# An antibody Fv against a DUF6129 domain-containing protein

The starting design is an antibody Fv that uses both chains to contact a DUF6129 domain-containing protein from Pseudomonadota.

Target sequence (possibly one domain of the protein): MMTPEQLASVVEQVTQHGLADSNLTYLRAHFPELHFTWCMDDDVCGPQPAAQGKGFNVYLVDGSNHCLCFTPSLEAASGVVIAELGEDDD

Starting design: VH: QVQLVQSGAEVKKPGASVKVSCKASGYLSRRSVIHWVRQAPGQGLEWMGWIFVGNGVTNYAQKVQGRVTMTADTSTSTAYMDLRSLRSDDTAVYYCAREILNETMDVWGQGTTVTVSS VL: DIVMTQTPLSLSVTPGQPASISCKSSQSVEYPDGKNYLYWYLQKPGQPPQLLIYEGSNRFSGVPDRFSGSGSGTDFTLKISRVEAEDVGIYYCMQTFKLPYTFGQGTKVEIK

Modelled complex:
């Protein structure tokens, strides 16, 4: 279960300190109840972002069933995917 | 080499609005962040906020929160800063500056003078 | 808000002599991995600001090697080893560690 306040804090932290491994380590230490994954946004198909930040989108995931599945629900979420926006092809 | 060209000087009365444009040569990458920074006459630099071009997310300084809207139009490679309910202490040169997700403002526009007087 | 305090506010330098500008933040701008969210800009007369130093100590592309940045945490210094006429202007430090981003008051450097 994830709260709107937790989501907002994650967005703020990534906005201010970027998508570096040091920030991933920081997030895991400060939100030990949440699962954190980085990827490129181009690798995400289907869901709409739960939040948007500077250079990234955030998607909610539920990892309780032996797999990480996207969920639209903060109540069902056990973590996030933080997805970096890349350059346009054209 | 990206260049930012801003719209011309504006004279406004208190209570009016101003919209300053900031056009990039070529195109604005979706990884671009456009900052707006102002400088009152004889004063230092004051950060106003930024817009991330790729998804339209903004962040505004609290001092101007509620009075400012920042937008970007990728089809014209132009960013805009709209400041409403103008006051005399909004008199300043307004700069746009570009960042490519690295916290550095490496390219600056020439500045737009906005004068607010009764 | 993080307050950035520059000293001196004005500096008159004989050409070819060194200059040093201090920037102190009201709280640390250093991330636990050692990255300092501290930047130096120069605004020459009649021009927009231009980036000199990023992350406390790294010279931006095209910036002469007479400019150097040092410091960490709350105390930062910009040094010009030999001041030239083209270095005249107002120098600003800026932090991006925490919103809102803030500048120091500026240090005006002029030739004596």
């Amino acid at each position: 279960m994830m709260t709107p306040e937790q989501l907002a804090s994650v967005v703020e932290q990534v906005t201010q300190h970027g998508l570096a491994d040091s920030n991933l380590t920081y997030l895991r230490a400060h939100f030990p109840e949440l699962h954190f994954t980085w990827c490129m946004d181009d690798d995400v198909c289907g869901p709409q972002p739960a939040a948007q930040g500077k250079g990234f989108n955030v998607y909610l995931v539920d990892g309780s069933n032996h797999c990480l599945c996207f969920t639209p629900s903060l109540e069902a979420a056990s973590g996030v995917v933080i997805a970096e926006l890349g350059e346009d092809d054209d | 080499q990206v260049q930012l060209v801003q719209s011309g000087a504006e004279v406004k009365k208190p209570g009016a609005s101003v919209k300053v444009s900031c056009k990039a040569s070529g195109y604005l990458s979706r990884r671009s962040v456009i900052h707006w920074v102002r400088q009152a006459p004889g004063q230092g630099l004051e950060w106003m906020g930024w817009i991330f071009v790729g998804n339209g997310v903004t962040n505004y300084a609290q001092k101007v929160q509620g009075r400012v809207t920042m937008t970007a139009d990728t089809s014209t490679s132009t960013a805009y800063m709209d400041l409403r309910s103008l006051r005399s202490d909004d008199t300043a040169v307004y700069y746009c500056a570009r960042e490519i997700l690295n916290e550095t403002m490496d390219v600056w526009g020439q500045g737009t003078t906005v004068t607010v007087s009764s | 808000d993080i307050v950035m305090t520059q000293t001196p506010l004005s500096l008159s330098v004989t050409p070819g002599q060194p200059a040093s500008i201090s920037c102190k933040s009201s709280q640390s701008v250093e991330y636990p991995d050692g990255k300092n969210y501290l930047y130096w800009y120069l605004q020459k007369p009649g021009q927009p600001p231009q980036l000199l130093i990023y992350e406390g100590s790294n010279r931006f592309s095209g910036v002469p090697d007479r400019f150097s940045g040092s410091g960490s945490g709350t105390d930062f210094t910009l040094k010009i080893s030999r001041v030239e006429a083209e270095d005249v202007g107002i120098y600003y430090c800026m932090q991006t560690f925490k919103l809102p981003y803030t500048f120091g008051q500026g240090t005006k450097v002029e030739i004596k």

Binder residues carry H: (heavy) or L: (light), target residues have no prefix, and numbering is sequential along each chain. All structures and binding effects here are computed predictions, presumably reasonable but not measured.

The heavy chain covers Gln52 to Gly55, surrounding Lys54 with hydrophobic side chains and pairing it with H:Glu99. CDR-H1 meets Glu84 to Glu87, while the light chain sits against the helical residues around His17 and Asn23. Each mutant is built on and compared with the template, the best design so far.

## 1. Phenylalanine at L:31

Phenylalanine in place of L:Tyr31 gives a better predicted binder, which becomes the template. This CDR-L1 ring still lies against His17, Ser22, Asn23 and Tyr26, but its hydrogen bonds to Gln13 and Asn23 are gone. Those bonds may not repay the cost of stripping water from the hydroxyl.

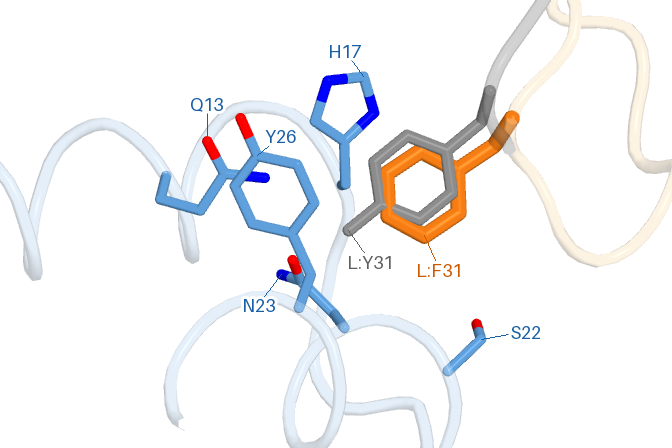
L:Tyr31 (gray) and its phenylalanine replacement (orange), with target Gln13, His17, Ser22, Asn23 and Tyr26 (blue). Only one of the repeated predictions is pictured each time, with dashes for its possible hydrogen bonds; some don't hold up in repeat predictions, and the text doesn't count them.

## 2. Arginine at H:100

With arginine in place of H:Ile100, the mutant is expected to be a stronger binder, and the change is kept. Neither side chain at this CDR-H3 position touches the target consistently, so the contacts do not explain the gain.

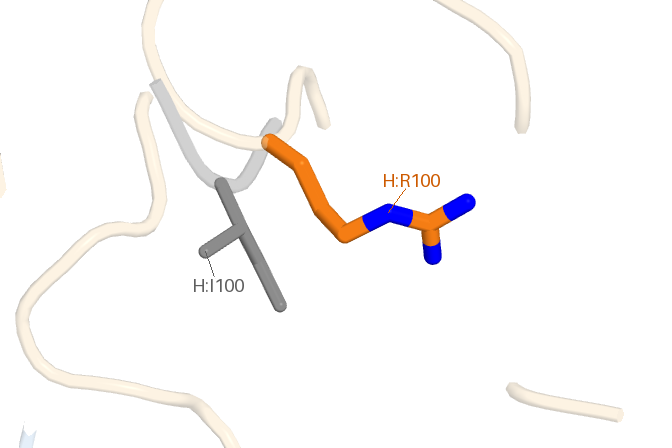
Arginine in place of H:Ile100, with no target residue close enough to show.

## 3. Tyrosine at L:97

Tyrosine in place of L:Phe97 leaves predicted binding about the same, and the template stands. Either CDR-L3 residue rests against His17 and hydrogen bonds to Gln16 through its own backbone. The added hydroxyl appears to find no partner.

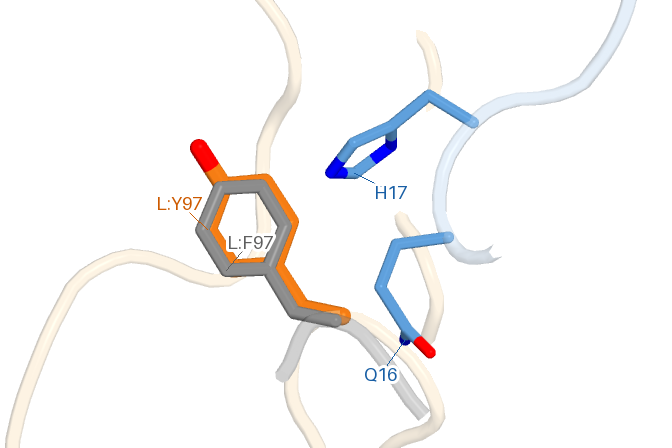
Tyrosine in place of L:Phe97, beside Gln16 and His17.

## 4. Leucine at L:31

Leucine in place of L:Phe31 makes a far poorer predicted binder and is dropped. It keeps the contact with His17 but loses Ser22, Asn23 and Tyr26. Hydrophobicity alone seems insufficient: spanning this patch probably takes a broad, flat ring.

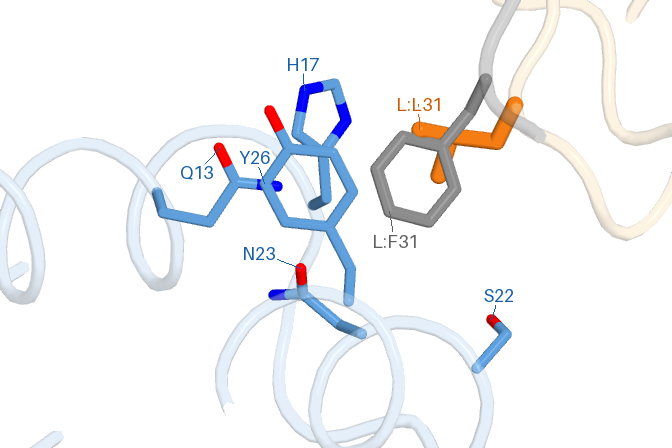
Leucine in place of L:Phe31, with Gln13, His17, Ser22, Asn23 and Tyr26.

## 5. Methionine at H:99, tyrosine at L:97

Combining methionine in place of H:Glu99 with tyrosine in place of L:Phe97 is expected to give a much weaker binder, and neither is kept. Uncharged methionine only grazes Lys54, so CDR-H3 loses its salt bridge. The tyrosine stays against His17 but lacks the backbone bond to Gln16. Since that tyrosine alone makes little difference in mutant 3, the lost charge pair is the likelier cause.

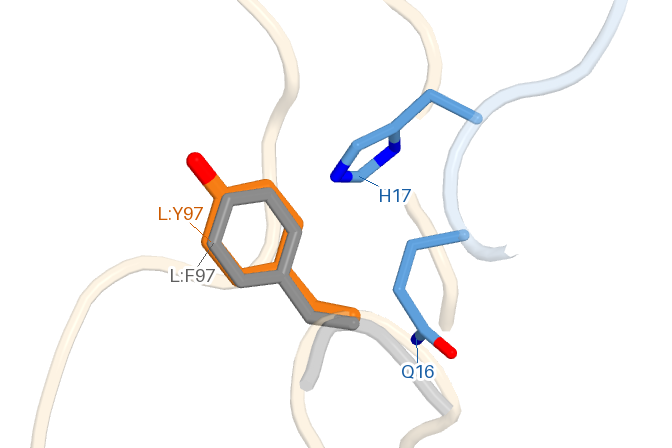
Tyrosine in place of L:Phe97 in the double mutant, with Gln16 and His17.

## 6. Glycine at L:31

Glycine in place of L:Phe31 yields a far poorer predicted binder and is discarded. Of the ring's contacts, only a faint touch on His17 remains, and nearby L:Asp33 lets go of Ser22. L:Pro32 now meets His17, apparently without making up the loss. Glycine may also loosen the loop.

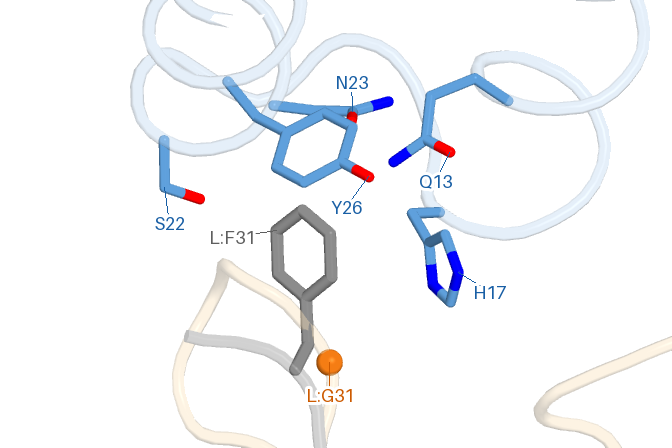
Glycine in place of L:Phe31, with Gln13, His17, Ser22, Asn23 and Tyr26.

## 7. Threonine at L:99

With threonine in place of L:Leu99, expected binding hardly changes, so leucine stays. The leucine leans on Gln16, whereas the smaller threonine just brushes Glu12 and Gln16. This CDR-L3 contact seems to contribute little.

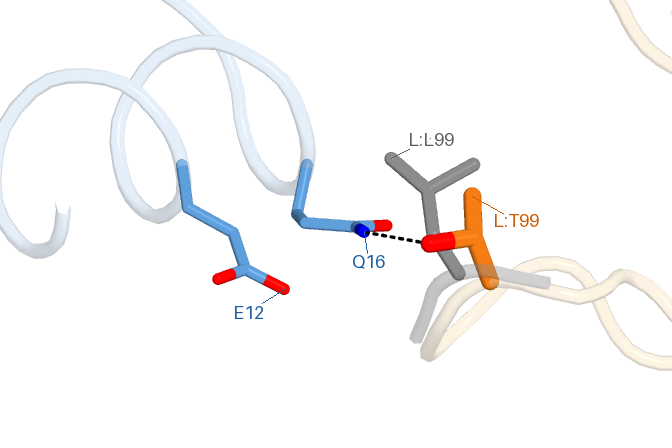
Threonine in place of L:Leu99, near Glu12 and Gln16.

## 8. Threonine at L:33

Threonine in place of L:Asp33 produces a poorer predicted binder and is not retained. Aspartate sits against Ser22 and hydrogen bonds to it, while threonine scarcely reaches it. The carboxylate is probably better placed to accept that bond than a hydroxyl on a short, branched side chain.

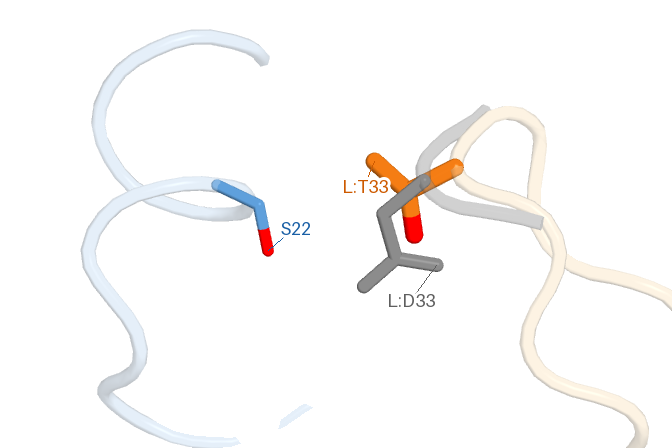
Threonine in place of L:Asp33, beside Ser22.

## 9. Aspartate at H:103

Aspartate in place of H:Glu103 gives a comparable predicted binder, leaving the template as it is. The glutamate has no stable target contact, whereas aspartate forms a salt bridge with Lys54. H:Arg30 also gains one with Asp42. The extra pairs bring no clear benefit, perhaps partly because Lys54 already has a partner in H:Glu99.

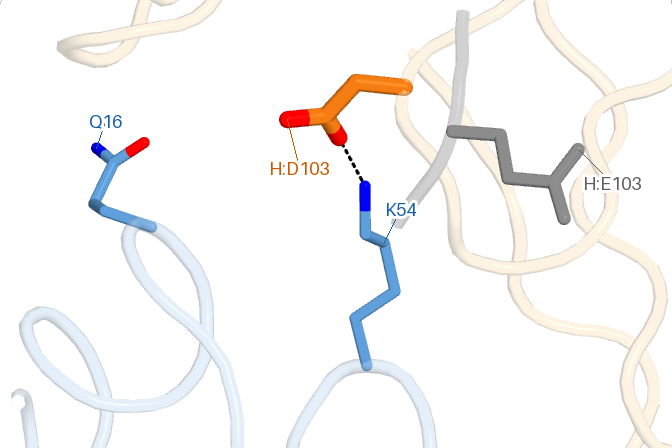
Aspartate in place of H:Glu103, with Gln16 and Lys54.

## 10. Leucine at H:33

The mutant with leucine in place of H:Val33 is expected to be a weaker binder and is set aside. Both CDR-H1 side chains touch Lys54, but with leucine the salt bridge from H:Glu99 disappears. The added bulk may push the charge pair apart.

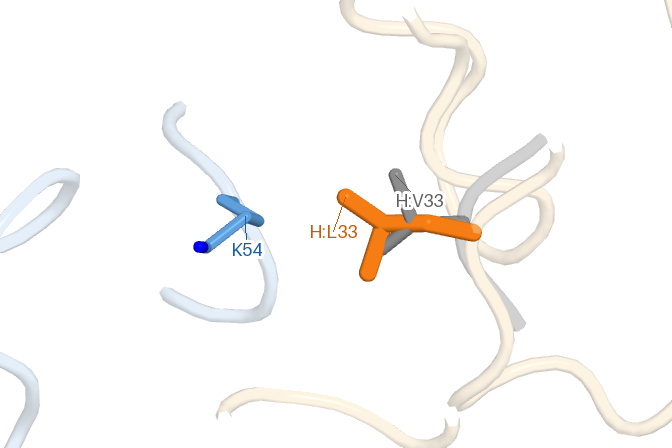
Leucine in place of H:Val33, beside Lys54.

## 11. Tryptophan at H:30, tyrosine at L:31

Tryptophan in place of H:Arg30 and tyrosine in place of L:Phe31 together make a far poorer predicted binder, so the template stands. Tryptophan trades the template's salt bridge with Asp88 for contact along Leu85 to Glu87, and neighbouring H:Arg31 loses its bonds to Glu84 and the Leu85 backbone. Tyrosine regains the hydrogen bonds to Gln13 and Asn23 but leaves Tyr26. Mutant 1 suggests that the tyrosine accounts for some of the loss, though the tryptophan's share is not isolated.

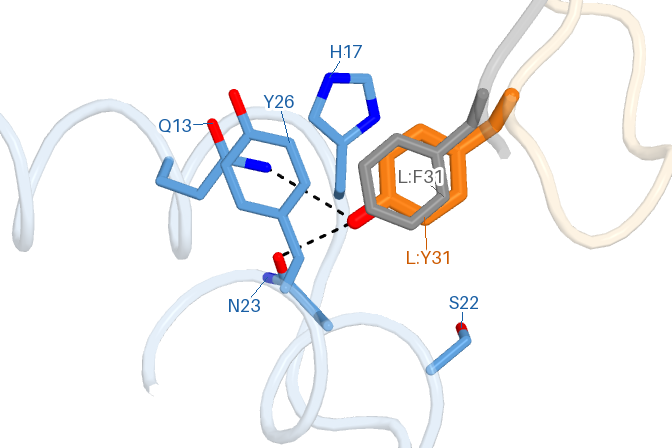
Tyrosine in place of L:Phe31, with Gln13, His17, Ser22, Asn23 and Tyr26.

## 12. Aspartate at H:55

Aspartate in place of H:Asn55 is expected to make a much weaker binder and is rejected. The CDR-H2 asparagine hydrogen bonds to the Gly53 backbone and touches Leu85. With aspartate, the Fv docks differently and this residue bonds to His30 instead. Asparagine can donate a side-chain hydrogen bond and charged aspartate cannot, which may explain the shift.

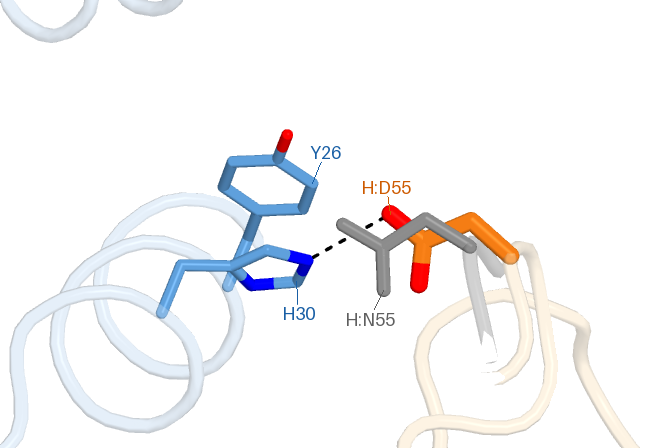
Aspartate in place of H:Asn55, with the old binder laid onto the new pose near Tyr26 and His30.

## 13. Tyrosine at H:31

With tyrosine in place of H:Arg31, the Fv is a far poorer predicted binder, so arginine stays. The ring lies along Leu85 to Asp88 but replaces neither the salt bridge with Glu84 nor the hydrogen bond to the Leu85 backbone. This acidic stretch appears to favor positive charge over aromatic surface.

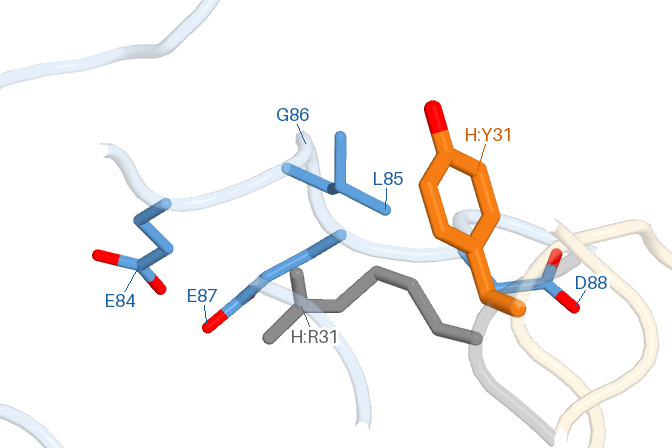
Tyrosine in place of H:Arg31, alongside Glu84 to Asp88.

## 14. Asparagine at L:96, aspartate at L:101

Asparagine in place of L:Thr96 and aspartate in place of L:Tyr101 together make a better predicted binder, and both enter the template. The old residues only skim Gln16, and the tyrosine also Lys54. Now L:Asn96 bonds through its backbone to Gln16, and L:Phe97 through its backbone to His17, while L:Asp101 makes no lasting target contact. CDR-L3 may be seated better, but neither change can be credited alone.

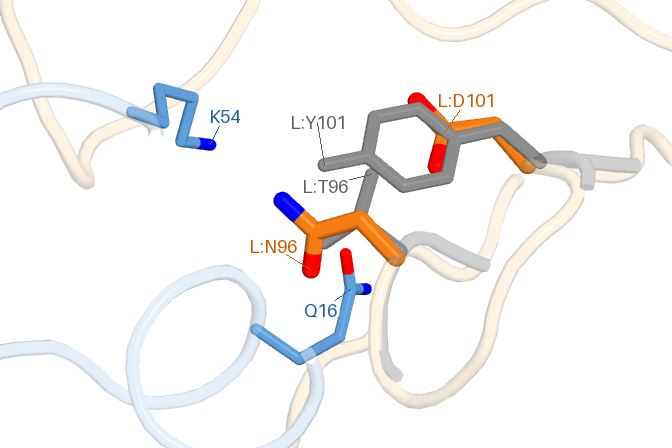
Asparagine in place of L:Thr96 and aspartate in place of L:Tyr101, with Gln16 and Lys54.

## 15. Glutamine at L:30

Glutamine in place of L:Glu30 is expected to bind about as well and is not carried forward. Neither residue holds a contact with the target, so this CDR-L1 charge seems dispensable.

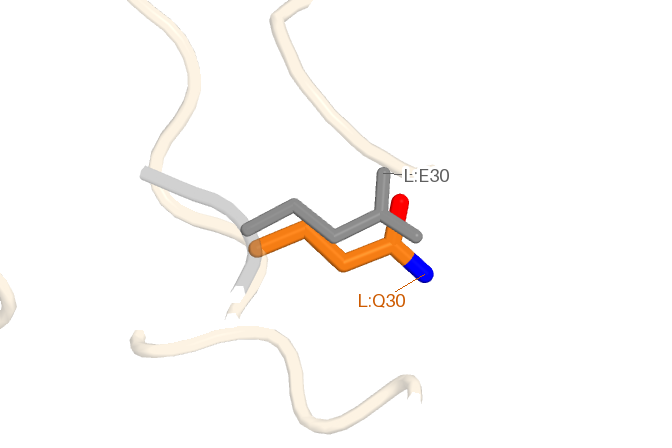
Glutamine in place of L:Glu30, with no target residue near enough to draw.

## 16. Tryptophan at H:30, phenylalanine at L:37

Tryptophan in place of H:Arg30 with phenylalanine in place of L:Tyr37 gives a poorer predicted binder, and neither is kept. Tryptophan again exchanges the Asp88 salt bridge for contact with Leu85 to Glu87, and H:Arg31 loses touch with Glu87. Phenylalanine remains against His17 but cannot make the hydroxyl's hydrogen bond. Either polar loss, or both, could be responsible.

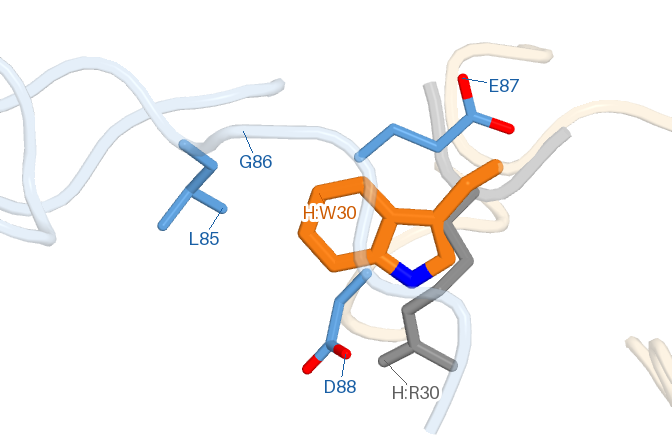
Tryptophan in place of H:Arg30, alongside Leu85 to Asp88.

## The final design

Mutant 14 is the best overall and a far better predicted binder than the start. It carries H:Arg100, L:Phe31, L:Asn96 and L:Asp101.

Final design: VH: QVQLVQSGAEVKKPGASVKVSCKASGYLSRRSVIHWVRQAPGQGLEWMGWIFVGNGVTNYAQKVQGRVTMTADTSTSTAYMDLRSLRSDDTAVYYCARERLNETMDVWGQGTTVTVSS VL: DIVMTQTPLSLSVTPGQPASISCKSSQSVEFPDGKNYLYWYLQKPGQPPQLLIYEGSNRFSGVPDRFSGSGSGTDFTLKISRVEAEDVGIYYCMQNFKLPDTFGQGTKVEIK

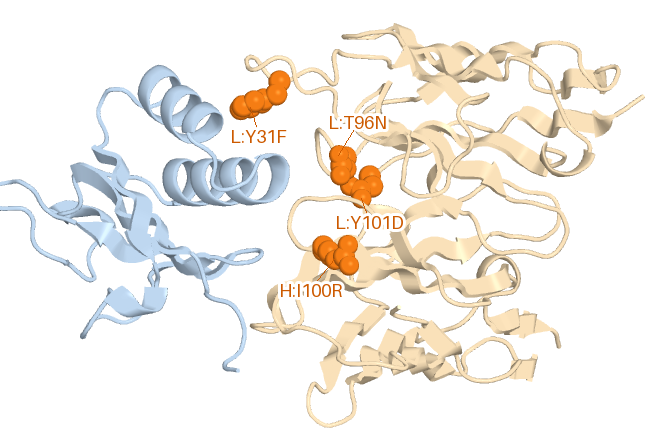
The final complex, with the target pale blue, the binder pale orange and side chains that differ from the start as orange spheres.

## What this target wants from a binder

On the helical patch, the predictions favor phenylalanine at L:31 over tyrosine, and strongly over leucine or glycine. They also favor aspartate at L:33 for Ser22 and a CDR-L3 backbone that bonds to Gln16 and His17. Around Lys54, they favor an acid at H:99 and a compact valine at H:33, with an amide at H:55 for the Gly53 backbone. Along the acidic end, they favor arginine at H:31 and, less certainly, at H:30.

The predictions argue against shrinking the L:31 ring, crowding Lys54, placing an acid at H:55, or trading these salt bridges for hydrophobic contact.